# Mutating a minibinder against a Neocallimastigaceae rhodanese domain

The target was a rhodanese domain-containing protein from the fungal family Neocallimastigaceae, possibly just one domain of it. The site spanned its N-terminal loop, Lys53, the loop and helix from Arg86 onward, and the helix carrying Leu113.

Target sequence: MGNLISGISNDDRISCEEYNEILKSNKPHVLIDVRPKGAFQAGALENAINIPKADLVDNVERIQDLLKKKAEEVNENEVPLYLICRSGITSSLSIPILKKQGIISKDVKGGLLEWKSKINPQFPI

Starting binder, 63 residues: SMLQEIIKELVRFIEKNNLPDEEIIEVIEELKELLEYDLSEDDREFVKKEIEKLKEIIERQNQ

In silico complex, binder last:
């Protein structure tokens, strides 16, 4: 039974273009890169915080604190959480994992592969 | 399923953009990892089919 997968919807995903607009407009948010540490160290978006997918459940309090801190910095009740990975597969699977822990998130469709193709051809992946 | 749609979009992106072999190989490894999850039989067969499709793309690129 594909319980994790049935919890994903298109409303839970944003395009690379939409995420680029969020960055260009300085809209407050937290970005988590769910790739393994080695991949993250080889190249990542500047504002990304690395928490590999395998560690998400063990880092729920840290994620909540990151969201709370960002919201406080911008005087808001909450800020959105975005997830990214290499291809969009792992980040999409992470959405229901975090939702089961009470954390709402969206992922960037197509991940860093589409980011490199559509937004920044110099991105090192 | 939604998983199948995500993978279809990824494979079409790979074909359309002529990604280099090493990037396609990394996607194949991601898909193989996905087979370790408790997938429905329908999703499992779809993932296996898409892995073979990506291997064919690599073969075509190396002609």
């Amino acid at each position: 039974m594909g319980n994790l997968i049935s919890g994903i919807s298109n409303d839970d995903r944003i395009s690379c273009e939409e995420y680029n607009e969020i960055l260009k407009s300085n809209k407050p948010h937290v970005l988590i890169d769910v790739r393994p540490k080695g991949a993250f160290q080889a190249g990542a978006l500047e504002n990304a915080i690395n928490i590999p997918k395998a560690d998400l459940v063990d880092n729920v309090e840290r994620i909540q604190d990151l969201l709370k801190k960002k919201a406080e910095e911008v005087n808001e009740n909450e800020v959105p959480l975005y997830l990214i990975c290499r291809s969009g597969i792992t980040s999409s699977l992470s959405i229901p994992i975090l939702k089961k822990q009470g954390i709402i998130s969206k992922d960037v469709k197509g991940g860093l592969l589409e980011w490199k193709s559509k937004i920044n051809p110099q991105f090192p992946i | 399923s939604m998983l199948q749609e995500i993978i279809k979009e990824l494979v079409r992106f790979i074909e359309k953009n002529n990604l280099p072999d090493e990037e396609i190989i990394e996607v194949i490894e991601e898909l193989k990892e996905l087979l370790e999850y408790d997938l429905s039989e329908d999703d499992r067969e779809f993932v296996k089919k898409e892995i073979e499709k990506l291997k064919e793309i690599i073969e075509r690129q190396n002609q």

All structures and binding effects here were computed, not measured. Each round mutated the best design so far and was compared with it.

## Round 1: isoleucine 6 to tryptophan

Ile6, in the binder's first helix, rested against target Arg13. When it came to tryptophan here, predicted binding got worse. The ring reached target Ile8, Arg13 and Ser92 and hydrogen-bonded to Asn10, so the contacts alone didn't explain the loss.

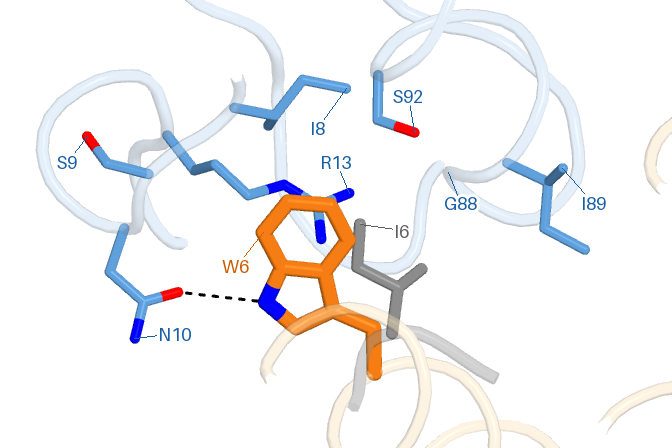
Isoleucine 6 (gray, old) to tryptophan (orange, new), near target Ile8, Asn10, Arg13 and Ser92 (blue). The close-ups each come from a single predicted structure, whose polar contacts are dashed; the text counts only contacts that most of the models share.

## Round 2: phenylalanine 13 to tyrosine

Binder Phe13, also in helix 1, lay against target Leu113, Glu114 and Ser117. With tyrosine, modelled binding went down. Tyr13 hydrogen-bonded to the target's Leu113 backbone but lost Glu114, perhaps because accommodating the hydroxyl shifted the ring.

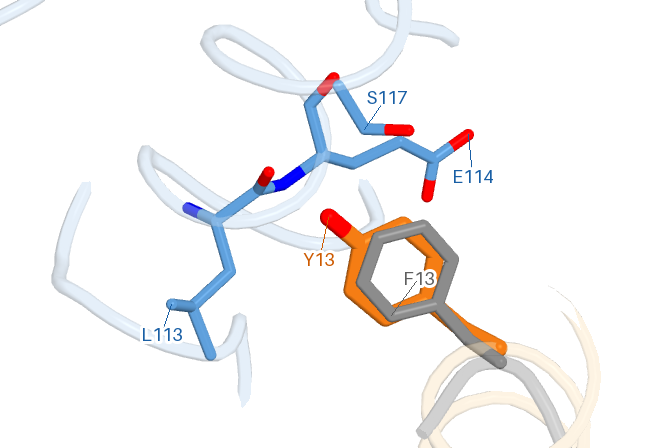
Phenylalanine 13 to tyrosine, beside target Leu113, Glu114 and Ser117.

## Round 3: glutamate 9 to aspartate, glutamate 23 to tryptophan, valine 27 to alanine

Binder Glu9, in helix 1, had no lasting contact. In helix 2, Glu23 made a backbone hydrogen bond with target Arg86 and a salt bridge with Lys116, while Val27 grazed Arg86 and Leu113. The computed verdict was detrimental. Trp23 covered target Arg86, Leu113, Lys116 and Ile125, while Asp9 and Ala27 made no steady contact. Trading polar bonds for bulk may have hurt, though no mutation was isolated.

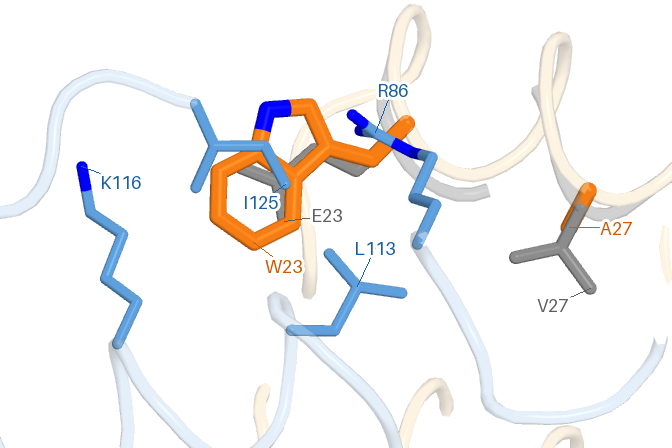
Glutamate 23 to tryptophan and valine 27 to alanine, near target Arg86, Leu113 and Lys116.

## Round 4: glutamate 23 to arginine, leucine 31 to tyrosine, tyrosine 37 to asparagine

Binder Glu23 bonded to target Arg86 and Lys116, Leu31 in helix 2 brushed Ile89, and Tyr37 in the following loop hydrogen-bonded to Lys53. Predicted binding got far worse, and the complex couldn't be modelled reliably. Placing arginine beside two positive target residues was one plausible cause.

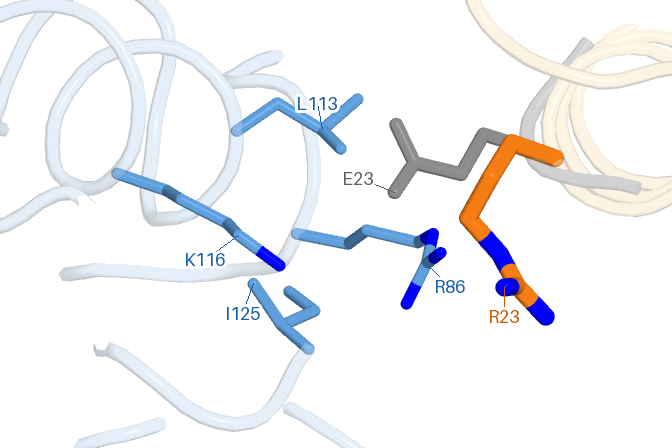
Glutamate 23 to arginine, near target Arg86 and Lys116.

## Round 5: glutamate 30 to glutamine

Binder Glu30, in helix 2, hydrogen-bonded to target Ser87. With glutamine, expected binding went down and the binder's placement became uncertain. Since glutamine is similar in size but neutral, negative charge near target Arg86 probably mattered.

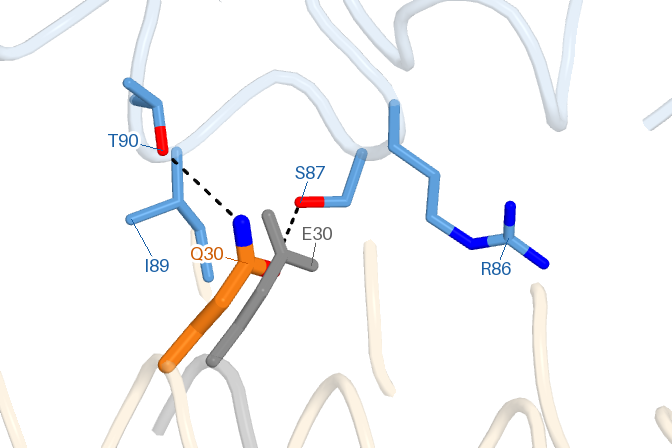
Glutamate 30 to glutamine, near target Arg86 and Ser87.

## Round 6: glutamate 23 to aspartate

Binder Glu23 still held target Arg86 and Lys116. The computed verdict on aspartate was beneficial, and it was carried forward. Asp23 formed a salt bridge with target Arg86 and touched Leu113. The shorter side chain apparently brought its charge to a better partner in this pose.

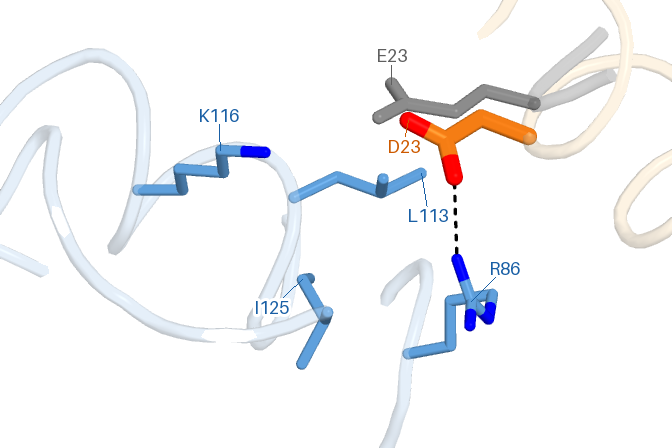
Glutamate 23 to aspartate, near target Arg86, Leu113 and Lys116.

## Round 7: glutamate 26 to glutamine, glutamate 30 to arginine, tyrosine 37 to phenylalanine

Binder Glu26, in helix 2, leaned on target Arg86, while Glu30 bonded to Ser87 and Tyr37 to Lys53. For this trio, predicted binding got much worse. Gln26 hydrogen-bonded to target Arg86, Arg30 reached Ile89 and Thr90, and Phe37 only skimmed Lys53. Removing two acids near Arg86 and adding a positive charge may have been responsible.

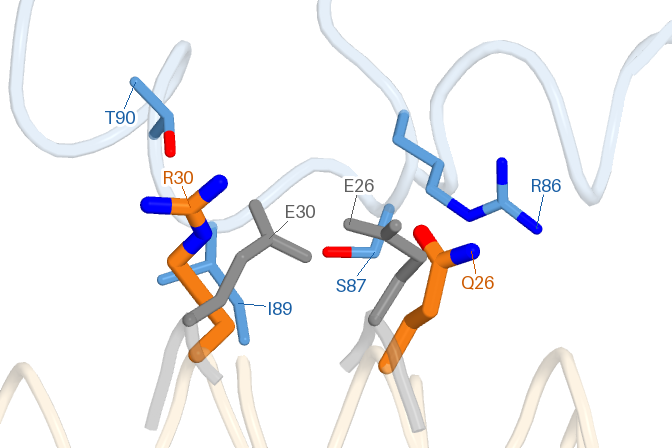
Glutamate 30 to arginine and glutamate 26 to glutamine, near target Arg86, Ile89 and Thr90.

## Round 8: phenylalanine 13 to tyrosine, leucine 34 to tyrosine, aspartate 38 to glycine

Binder Phe13 sat on the target's Leu113 helix, Leu34 in helix 2 touched Ile89, and loop residue Asp38 grazed Met1 and Gly2. Modelled binding dropped sharply. Tyr13 left target Leu113 and hydrogen-bonded to Ser117, Tyr34 added Leu93 and hydrogen bonds to Thr90, and Gly38 had no steady partner. Tyr13 had already hurt alone and probably contributed.

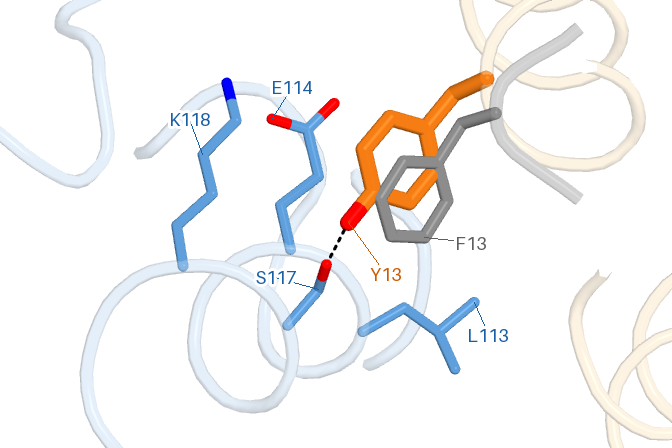
Phenylalanine 13 to tyrosine, near target Leu113, Glu114 and Ser117.

## Round 9: leucine 3 to methionine, leucine 19 to phenylalanine, aspartate 23 to arginine

Binder Leu3, in helix 1, touched target Ile5. Leu19, in the first loop, touched Leu113, and Asp23 paired with Arg86. The computed verdict was strongly detrimental, with no trustworthy binding mode. Repulsion between Arg23 and target Arg86 was again a suspect, though untested alone.

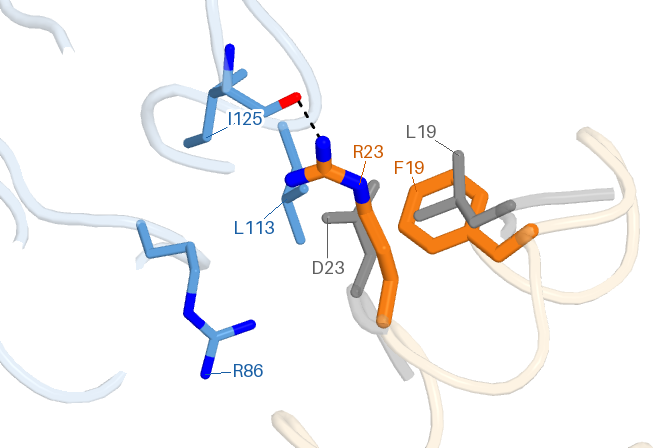
Aspartate 23 to arginine and leucine 19 to phenylalanine, near target Arg86 and Leu113.

## Round 10: leucine 34 to aspartate

Binder Leu34 made hydrophobic contact with target Ile89. When it came to aspartate, predicted binding got worse. Asp34 touched target Leu93 and formed a salt bridge with Lys53, while binder Tyr37 lost its hydrogen bond to that lysine. The two may have competed for one partner.

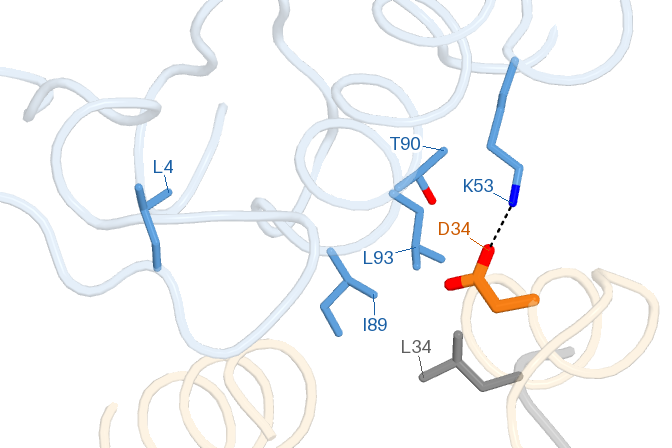
Leucine 34 to aspartate, near target Lys53, Ile89 and Leu93.

## Round 11: leucine 10 to glutamate, leucine 19 to alanine, leucine 34 to lysine

Binder Leu10, in helix 1, covered target Ser87 and Ile89, while Leu19 met Leu113 and Leu34 met Ile89. With all three replaced, expected binding fell steeply and no dependable pose emerged. Stripping so much hydrophobic surface and putting charges against Ile89 probably cost too much.

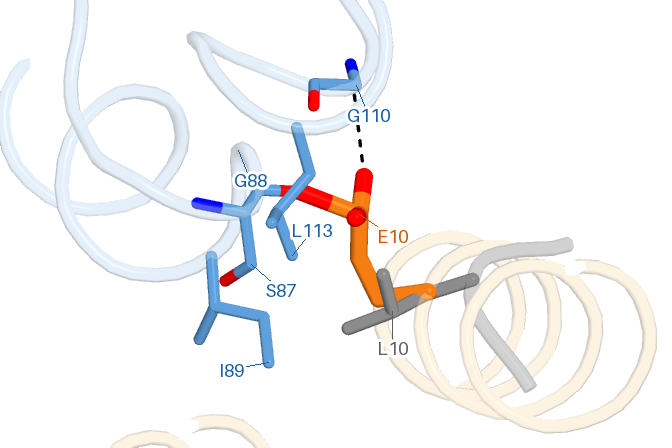
Leucine 10 to glutamate, near target Ser87, Gly88 and Ile89.

## Round 12: phenylalanine 13 to methionine

Binder Phe13 contacted target Leu113, Glu114 and Ser117. The computed verdict on methionine was inconsequential, so phenylalanine stayed. Met13 kept target Leu113 and Glu114, and binder Asn17 settled against Ser117. Together with the tyrosine result, this suggested that being nonpolar mattered more than being aromatic.

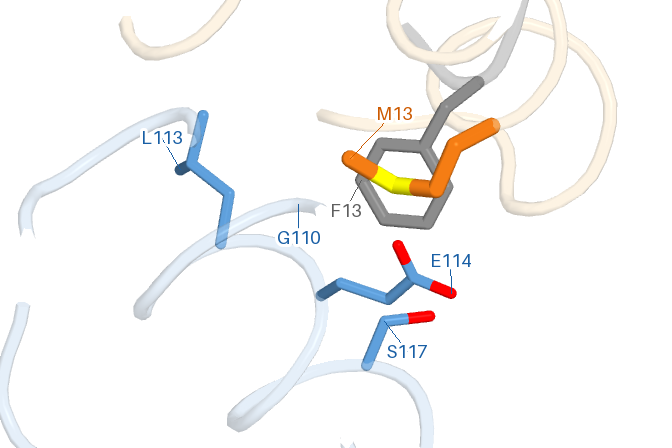
Phenylalanine 13 to methionine, beside target Leu113, Glu114 and Ser117.

## Round 13: arginine 44 to lysine

Binder Arg44, in helix 3, had no lasting target contact. With lysine, predicted binding stayed about where it was, and the mutation was dropped. Binder Leu34 slipped off target Ile89, but Lys44 itself remained outside the interface, which likely explained the indifference.

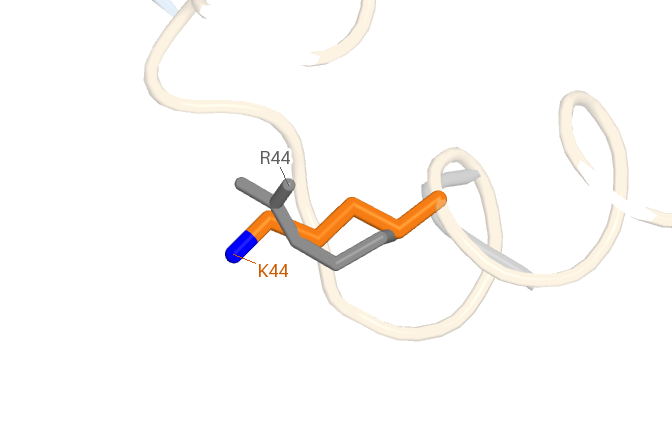
Arginine 44 to lysine, with no target residue close enough to draw.

## Round 14: glutamate 30 to aspartate, leucine 34 to aspartate, tyrosine 37 to phenylalanine

Binder Glu30 bonded to target Ser87, Leu34 touched Ile89, and Tyr37 bonded to Lys53. With these three mutations, modelled binding went up greatly, and all were carried forward.

Asp30 formed a salt bridge with target Arg86, which Asp23 released. Asp34 hydrogen-bonded to target Thr90 and touched Leu93, and Phe37 nestled against Lys53, Leu93 and Ile97. In helix 1, Leu3 gained target Leu93, while Ile6 and Ile7 gained Ile89. Asp34 and Phe37 had each appeared in poorer variants, so the gain likely came from the combination settling into a shifted pose.

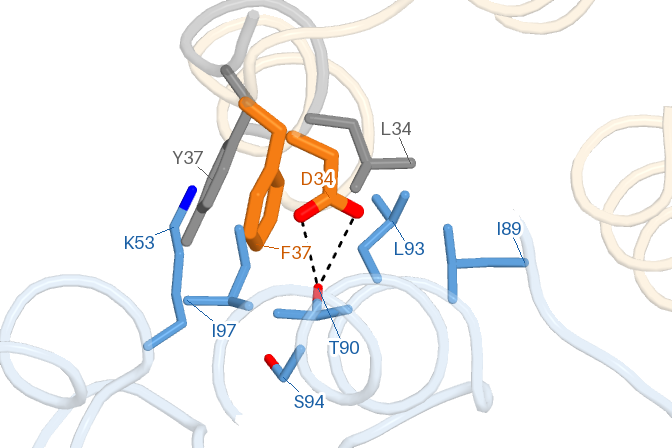
Tyrosine 37 to phenylalanine and leucine 34 to aspartate, with the old binder laid onto the new pose, near target Lys53, Thr90, Leu93 and Ile97.

## Round 15: phenylalanine 37 to tyrosine

Binder Phe37 lay against target Lys53, Leu93 and Ile97. The computed verdict on restoring tyrosine was strongly detrimental. Tyr37 lost target Leu93, binder Glu33 lost a backbone hydrogen bond with Lys53, and Asp34 packed less against Thr90. This isolated the hydroxyl, which apparently suited the hydrophobic patch poorly in the new pose.

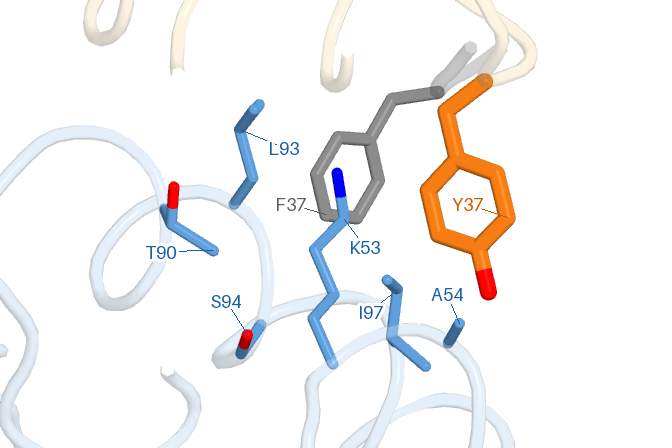
Phenylalanine 37 to tyrosine, near target Lys53, Leu93 and Ile97.

## Round 16: aspartate 23 to glutamine

Binder Asp23 by then only brushed target Leu113. When it came to glutamine, predicted binding got better, and the mutation was kept. Gln23 merely grazed target Leu113 and Ile125, while farther away Phe37 gained target Ile5 and Asp38 engaged Asn3 and the Leu4 backbone. With Asp30 serving Arg86, the charge was perhaps dispensable, but local contacts didn't explain the gain.

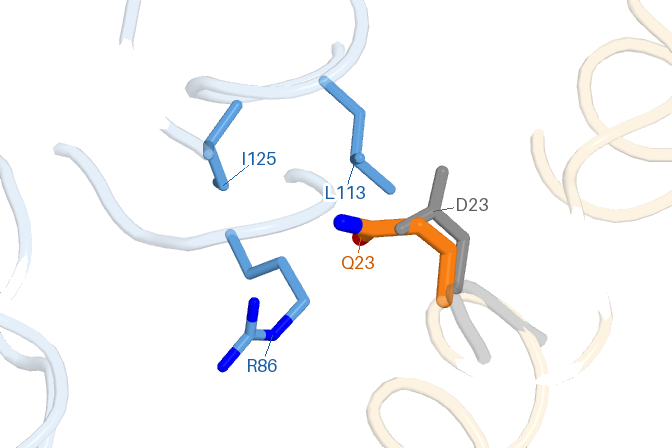
Aspartate 23 to glutamine, near target Arg86, Leu113 and Ile125.

## Round 17: isoleucine 6 to glutamine, glutamate 33 to methionine, phenylalanine 37 to leucine

Binder Ile6 touched target Arg13 and Ile89, and Glu33 in helix 2 made a backbone hydrogen bond with Lys53. Phe37 contacted target Ile5, Lys53, Thr90, Leu93 and Ile97. With these replaced, expected binding went far down, leaving no credible pose. Weakening two hydrophobic anchors was a plausible cause, though the blame couldn't be divided.

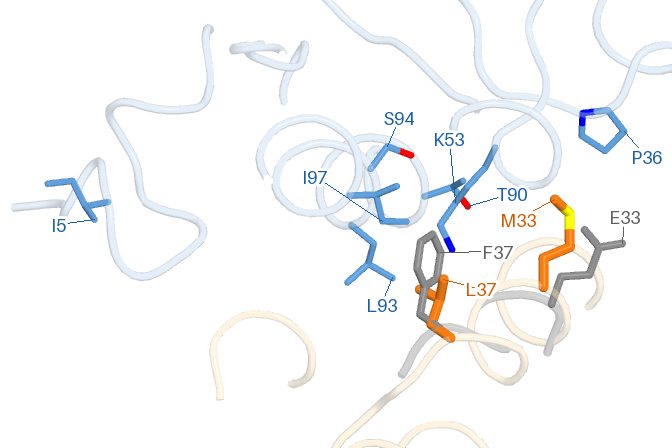
Phenylalanine 37 to leucine and glutamate 33 to methionine, near target Lys53, Leu93 and Ile97.

## Round 18: glutamate 33 to alanine

Binder Glu33 had its backbone hydrogen bond with target Lys53. The computed verdict on alanine was inconsequential, and glutamate stayed. Ala33 made the same bond, suggesting that the side chain contributed little.

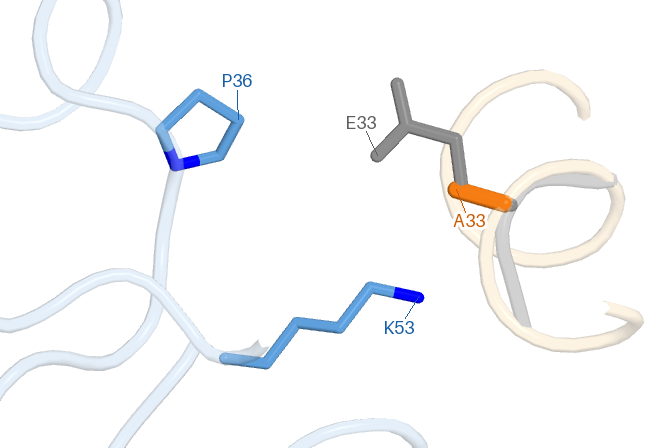
Glutamate 33 to alanine, near target Pro36 and Lys53.

## The final design and what the target wanted

The best design came from round 16 and differed from the start by Gln23, Asp30, Asp34 and Phe37. Its predicted binding was far better, with a confidently modelled interface.

Final sequence: SMLQEIIKELVRFIEKNNLPDEQIIEVIEDLKEDLEFDLSEDDREFVKKEIEKLKEIIERQNQ

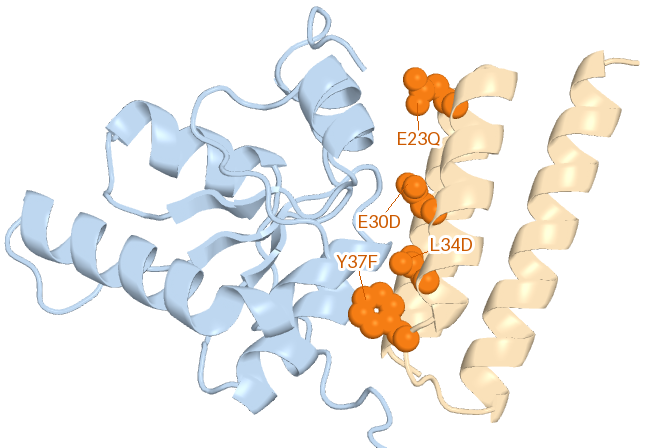
The final complex, with the target pale blue, the binder pale orange and the changed side chains as orange spheres.

The predictions favored a hydrophobic core, with binder Ile6, Ile7, Leu10 and Leu31 around target Ile89, and Leu3 and Phe37 on Leu93. Binder position 13 did best with phenylalanine or methionine against target Leu113.

Around that core, they favored acids facing the target's positive residues. Binder Glu26 and Asp30 paired with Arg86, and Asp34 and Glu36 with Lys53, although Asp34 paid off only alongside Asp30 and Phe37. Binder Asp38 and Leu39 held the target's N-terminal loop, while position 23 could be neutral once Asp30 held Arg86.

The predictions disfavored tyrosine at 13, tyrosine at 37 in the final pose, tryptophan at 6, and losing the acid at 30. Arginine near target Arg86 and polar replacements for Ile6 or Leu10 also looked worth avoiding, though those were tested only in combinations.